The starting design is a 75-residue minibinder that lies across a GCN5-related N-acetyltransferase from Clostridia. Its structure, and every effect on binding discussed here, is a prediction model's plausible guess and has not been measured.

The target: MRLETDRTVLRHFEGKDLEDLYDYCSQDGVGEMAGWKRHSNRLVSKEVLHININNNNIFAIENKENGKVIGHIAVNDDSENGREDTKELGFVLNCDYQNQGIMTEVIYQVLDYLFSKEIEYVYACYIQNNKSSKRLIEKCGFTLEQEGTFYSESLNETFKSFEYVYSKIVWQLQKKH

The starting design: MPTPAEIVEEDNLWGYLSRLGTAEAALAEIEEQIAVTTDPDQLARLDFLYSYFRGIRDPNNPFLGMREQRRARER

The two are predicted to dock like this:
């Protein structure tokens, strides 16, 4: 699959993306606020890339201006209830590209795509103290459905999680305005 | 059979280990590699793969969703 925003291309990862993947996955604070351990060297990133490169649910976010992959968005299945009409987003952006509205544009394009299909609900979540994800998710128009917990095996720590949802009906009503 | 040194030089080590057929075979090979490896970057790579083949969800995997991780652990 390939989608575009004004500033980005959403595409599958390729082997050439290793350096850019390492760049944002090695940044301090980026992984830890999402519950995964940052990459300490390129060899780790290379294996992560190999494991995940054929996963059709994972999309690199390529910046059109400089051709750099600056993050990703993953469209995961509904693991809680197995519903075919429900997806969950996971997303990460290189810290040098945050706070510029880029991820907002990406999320809107992905929501528009998913809701044009047989998807009725899309979830987005953050763990306690991830203020940037909270602001982004609320700004996009997701609403809180429930609080939960998230155990990070790599950090050996349990976090309070906040699970937000967007429905197709709400999306369509907001787009009319 | 490739030597331990030739195995560490694999560009796609995960792929090589996966083709051994079982998690147990992959883990045994990783243990042999760790025993002869001194480069800290290669050791970090091997540690990551060891966790992966033990079935511990990848601690460096940025693509996992939070809801999926929570529910899989709790079930």
């Amino acid at each position: 699959m390939r989608l575009e925003t004004d500033r980005t291309v959403l595409r599958h990862f390729e082997g050439k993306d290793l350096e850019d993947l390492y760049d944002y996955c090695s940044q301090d604070g980026v992984g830890e606020m999402a519950g995964w351990k940052r990459h300490s060297n390129r060899l780790v990133s290379k294996e992560v890339l190999h494991i995940n490169i054929n996963n059709n649910n994972i999309f690199a976010i390529e910046n059109k201006e400089n051709g750099k992959v600056i993050g990703h968005i993953a469209v995961n299945d509904d693991s809680e209830n197995g519903r075919e009409d429900t997806k969950e987003l996971g997303f990460v952006l290189n810290c040098d590209y945050q706070n510029q509205g880029i991820m907002t544009e990406v999320i809107y394009q992905v929501l528009d795509y998913l809701f044009s299909k047989e998807i009725e609900y899309v979830y987005a979540c953050y763990i306690q103290n991830n203020k940037s994800s909270k602001r982004l998710i609320e700004k996009c128009g997701f609403t809180l459905e429930q609080e939960g917990t998230f155990y990070s095996e790599s950090l050996n720590e349990t976090f309070k999680s906040f699970e937000y949802v967007y429905s197709k009906i709400v999306w369509q009503l907001q787009k009319k305005h | 059979m490739p030597t331990p040194a030739e195995i560490v030089e694999e560009d796609n080590l995960w792929g090589y280990l996966s083709r051994l057929g079982t998690a147990e075979a992959a883990l045994a090979e990783i243990e042999e590699q760790i025993a002869v490896t001194t480069d800290p970057d290669q050791l970090a790579r091997l540690d990551f793969l060891y966790s992966y083949f033990r079935g511990i969800r990848d601690p460096n995997n940025p693509f996992l969703g939070m809801r999926e991780q929570r529910r899989a652990r709790e079930r």

Binder helices 2 and 4 rest W14, R45, F48 and Y52 on the target helix carrying E47, H50 and I51. A binder loop then sets F63 against the target's F13, V48 and I58. Helix 5 places M66 on the target's C125, I127 and F150, while its arginines meet the target's acidic D78, E80 and E163.

What happens with N to I at position 12, P to A at 59 and F to Y at 63, all in loops? The design comes out far behind in the prediction. Originally N12 hydrogen-bonds to target H50, P59 makes a backbone hydrogen bond with target K37, and F63 has largely hydrophobic neighbours. The new binder cannot be placed reliably, so no contact tells us which mutation is responsible.

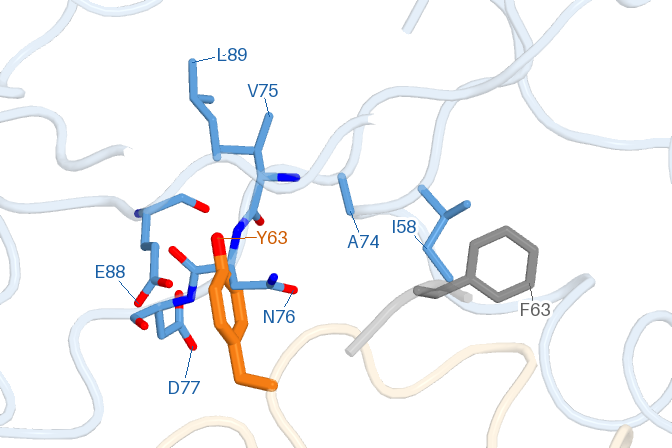
F to Y at position 63, overlaid on the earlier pose near target I58, N76 and E88, with the old side chain gray, the new orange and the target blue. Dashes in these pictures mark polar contacts in a single prediction; a bond that most other predictions lack is treated as absent in the text.

How about L to P at position 13, Q to E at 69 and R to K at 73? This design finishes behind the start. Proline has no amide hydrogen, and helix 2 loses a backbone hydrogen bond to target E47. In helix 5, E69 leaves target F150, and K73 drops the arginine's hold on target Y151.

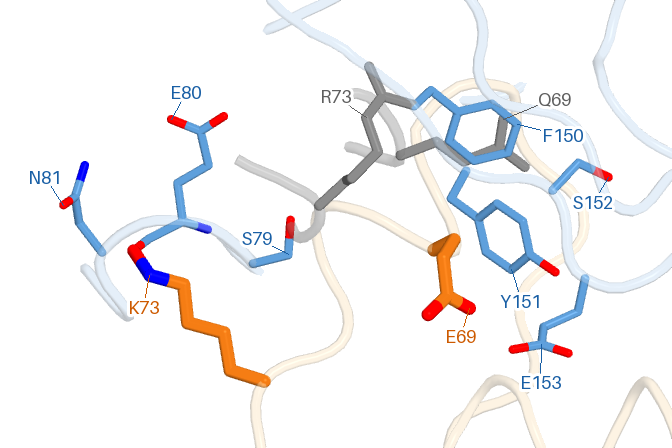
R to K at position 73 and Q to E at 69 near target F150 and Y151, with the old binder overlaid on the new pose.

What of Q to V at position 42, L to K at 49 and R to K at 67? The prediction puts it far behind. The mutated helix 4 positions let go of target L43 and E47, and binder D11 and N12 lose contacts on the same target helix. K67 keeps salt bridges to target E80 and E163, but not D78.

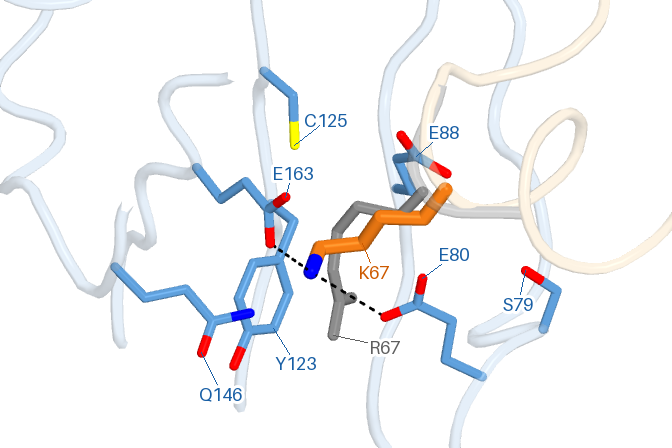
R to K at position 67, among target E80, E88, Y123 and E163.

Where do the loop mutations E to Q at position 10 and F to M at 63 lead? The design comes out ahead and becomes the running best. Neither new side chain holds the target steadily, so the phenylalanine's packing is gone. The binder shifts, however, and its D11 gains hydrogen bonds to target H50. The benefit may lie in this new seating.

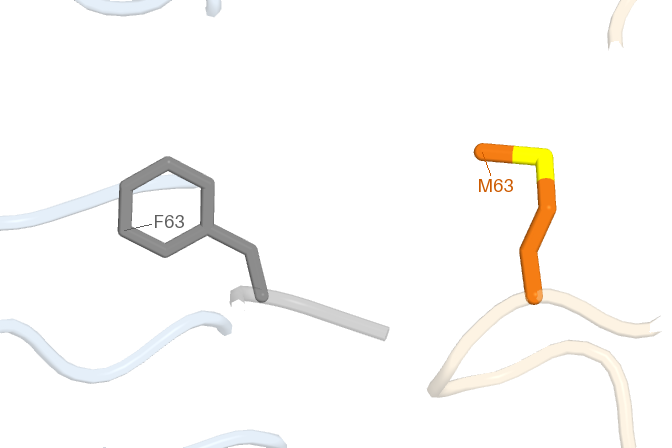
F to M at position 63, with the old binder overlaid on the new pose.

Building on that, what do D to N at position 41, L to F at 64 and R to K at 67 do? The prediction comes out about level, and they are not kept. Binder position 41 retains its contacts with target N41, and loop position 64 still has no steady partner. The pose shifts, and K67 trades a backbone hydrogen bond to target E88 for a salt bridge to E163, so lysine seems tolerable here.

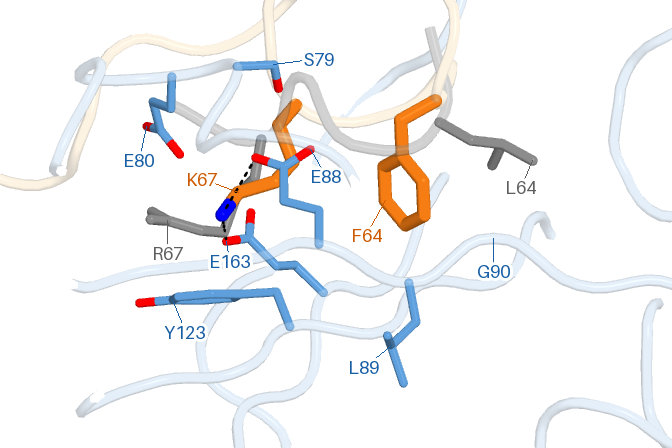
R to K at position 67 and L to F at 64, near target E88, Y123 and E163.

And D to N at position 58, P to G at 59 and L to K at 64? This design moves ahead in the prediction and takes over as the running best. At the end of helix 4, D58 sits near another negative charge, target E153, and neutral asparagine plausibly relieves the repulsion. Binder R54 and N60 now hydrogen-bond to E153. G59 and K64 make little contact, though they may contribute through the loop's shape.

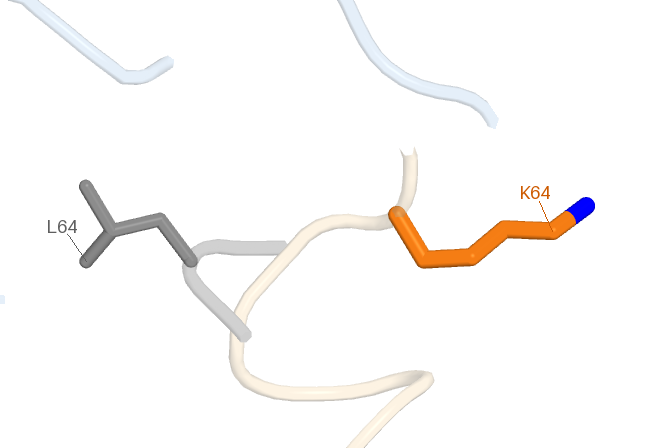
L to K at position 64, with the old binder overlaid on the new pose.

What follows from I to L at position 30, E to R at 32 and Q to L at 33? The design comes out ahead, and all three join the running best. These helix 3 positions have no lasting contact with the target before or after, so the interface does not explain the gain.

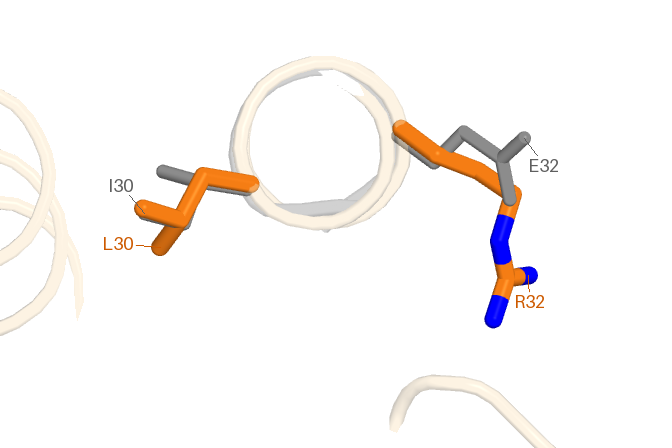
I to L at position 30 and E to R at 32.

How does the binder fare with Y to A at position 52, E to N at 68 and R to H at 70? It lands far behind the running best. Alanine cannot reach target I51 as the tyrosine does, and binder W14 also loses target H50 and N54. N68 gives up hydrogen bonds to target S79, while the mostly neutral H70 offers target E163 a hydrogen bond in place of a salt bridge.

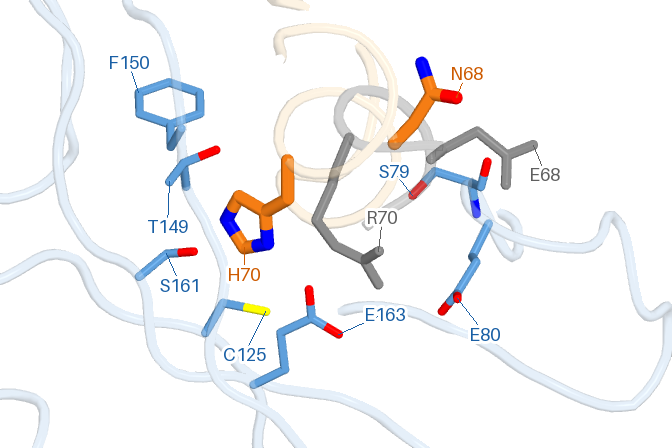
R to H at position 70 and E to N at 68, near target S79, T149 and E163.

What about W to Y at position 14, R to S at 54 and G to P at 65? In the prediction, this one falls behind. The smaller ring at 14 still covers target H50 and I51 but misses N54. Serine loses the arginine's salt bridge and hydrogen bond to target E153. New packing of the loop's P65 against target N76 and E88 apparently does not compensate.

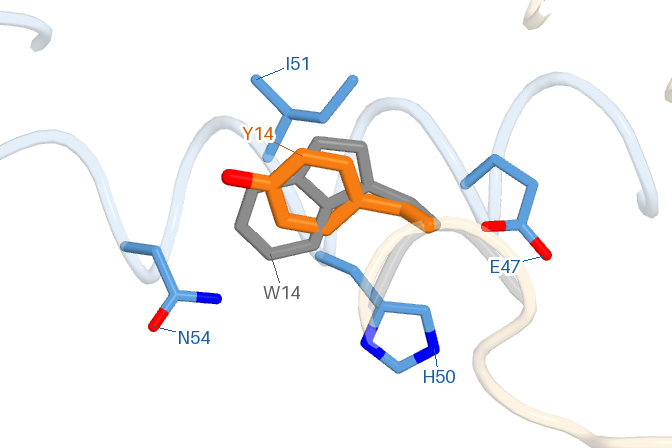
W to Y at position 14, beside target E47, H50, I51 and N54.

Which way does it go with N to L at position 60, K to E at 64 and R to M at 70? The design comes out behind. Leucine cannot make the side-chain hydrogen bond to target E153, nor methionine the salt bridge to target E163, suggesting that these acids prefer polar partners. The pose shifts, with E64 resting on target N76.

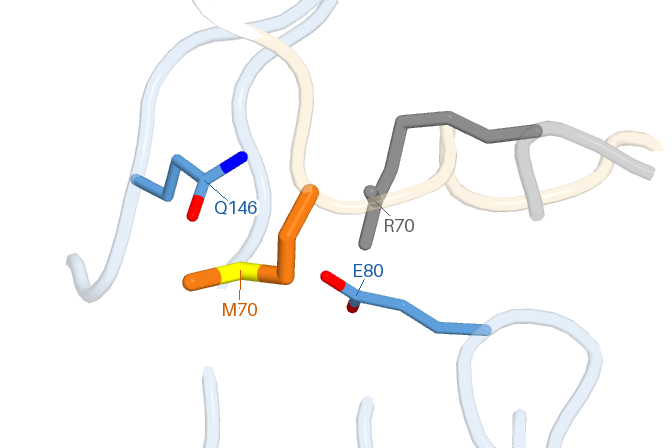
R to M at position 70 near target E80 and Q146, with the old binder overlaid on the new pose.

What comes of N to D at position 12, G to I at 55 and K to H at 64? The prediction places it behind. D12 stays on target H50 but brings negative charge near target E47. I55 leans on target E153, perhaps crowding its helix 4 neighbours, since S51 and R54 both lose contacts there. H64, like the lysine, only grazes target N76.

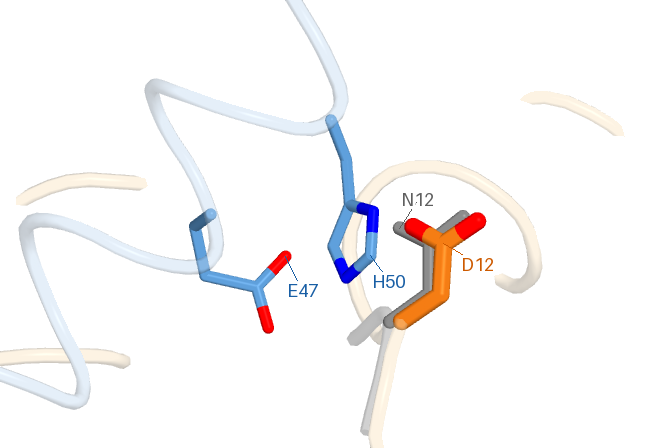
N to D at position 12, beside target E47 and H50.

How do A to D at position 44, M to Q at 63 and E to A at 68 compare? The design is roughly even with the running best, which stands. D44 gains a hydrogen bond to target S40, while Q63 loosens from target N55. A68 removes a negative charge near target D78 but loses the hydrogen bonds to S79, so gains and losses may cancel.

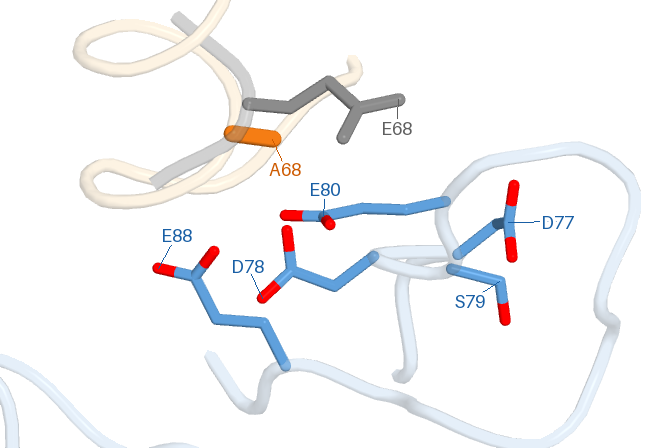
E to A at position 68, near target D78, S79 and E88.

What is the effect of D to N at position 11, W to V at 14 and M to V at 66? This design ends up behind. N11 reduces the salt bridge with target K46 to a hydrogen bond and releases H50. Both valines cover less surface: V14 loses target H50 and N54, and V66 loses target C125 and the backbone bond to E88.

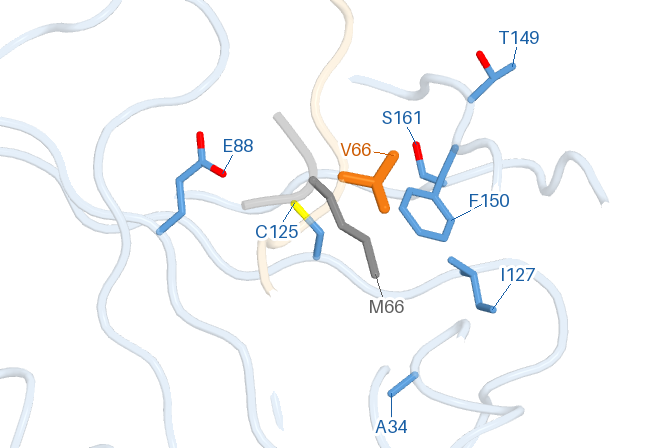
M to V at position 66, near target C125, I127 and F150.

And L to I at position 13, R to N at 54 and M to G at 66? The prediction has it behind. I13 preserves the backbone bond to target E47, and the new asparagine hydrogen-bonds to target E153 but cannot form a salt bridge. Glycine has no side chain to fill the target's hydrophobic patch at C125, I127 and F150, a likely cost.

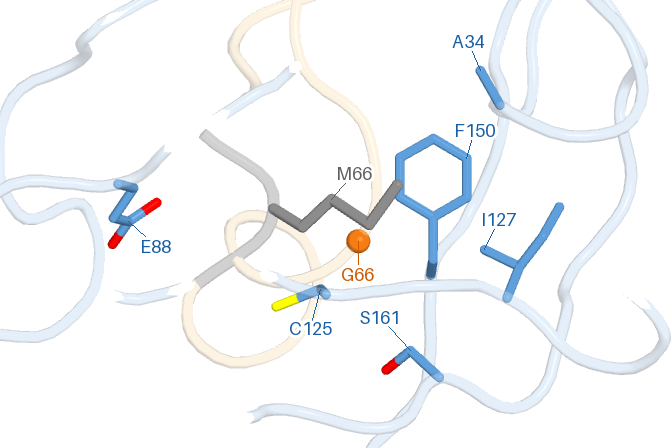
M to G at position 66, near target C125, I127 and F150.

Where do N to K at position 58, N to W at 60 and R to N at 71 leave the design? It comes out behind. K58 gains a salt bridge to target E153, but W60 loses the hydrogen bond to that residue. The short, neutral N71 also abandons the salt bridges to target D78 and E80.

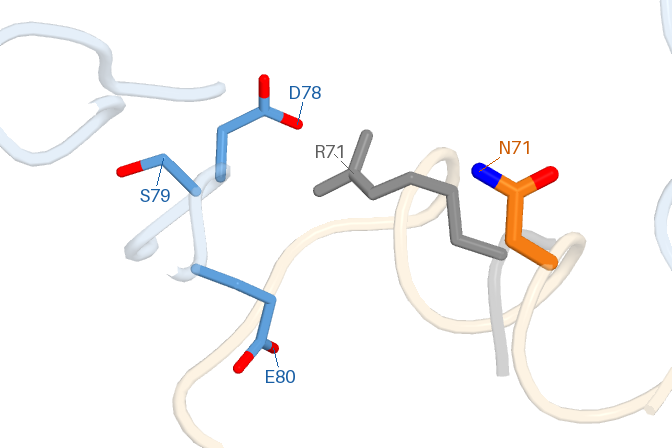
R to N at position 71, near target D78, S79 and E80.

What happens with R to Q at both positions 54 and 70? The design drops behind in the prediction. Q54 scarcely reaches target E153, and Q70 exchanges the salt bridge to target E163 for a backbone bond to S79. Glutamine is polar but uncharged, so charge probably matters at one or both sites.

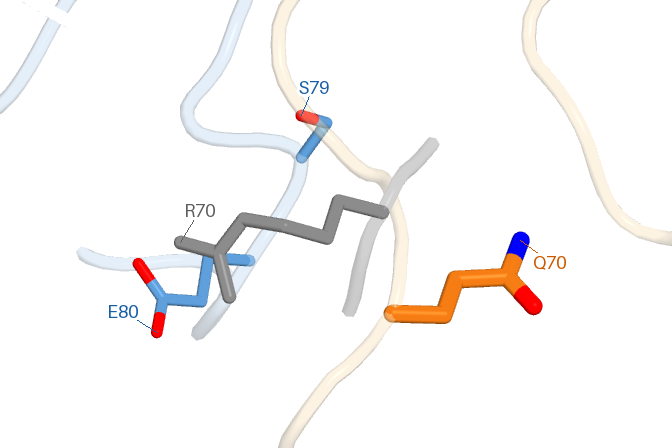
R to Q at position 70 near target S79 and E80, with the old binder overlaid on the new pose.

How about N to L at position 12, W to K at 14 and R to L at 71? It comes out far behind. L12 and K14 lose hold of the target helix around H50, and binder D11 loses its bonds there too. L71 still touches target E80 but has no charge to pair with it or with D78.

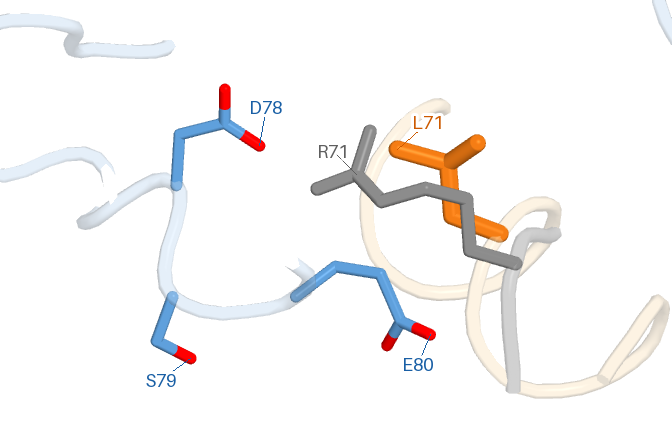
R to L at position 71, near target D78, S79 and E80.

The best design overall, far ahead of the start in the prediction, carries the new residues Q10, L30, R32, L33, N58, G59, M63 and K64.

Its sequence: MPTPAEIVEQDNLWGYLSRLGTAEAALAELERLIAVTTDPDQLARLDFLYSYFRGIRNGNNPMKGMREQRRARER

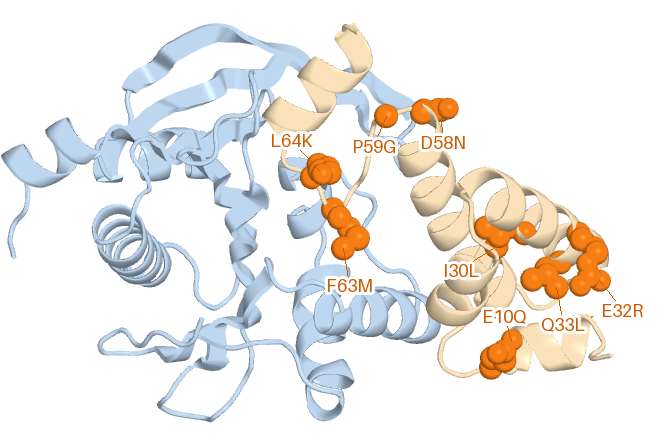
The final complex, with the target pale blue, the binder pale orange and side chains that differ from the start as orange spheres.

So what does this target want? Along its helix from L43 to N54, the predictions favor broad aromatic cover from binder W14, F48 and Y52, with binder D11 and R45 pairing with target K46 and E47. Its hydrophobic patch around I127 appears to suit a long nonpolar side chain such as binder M66. Its acids D78, E80 and E163 favor positive charge at binder positions 67, 70 and 71, and its E153 favors binder R54, a hydrogen bond donor at 60 and no acid at 58.

The predictions disfavor shrinking the hydrophobic anchors, neutralizing the arginines or adding negative charge beside target E47. Because these mutations come in groups, each preference is an inference about predicted binding.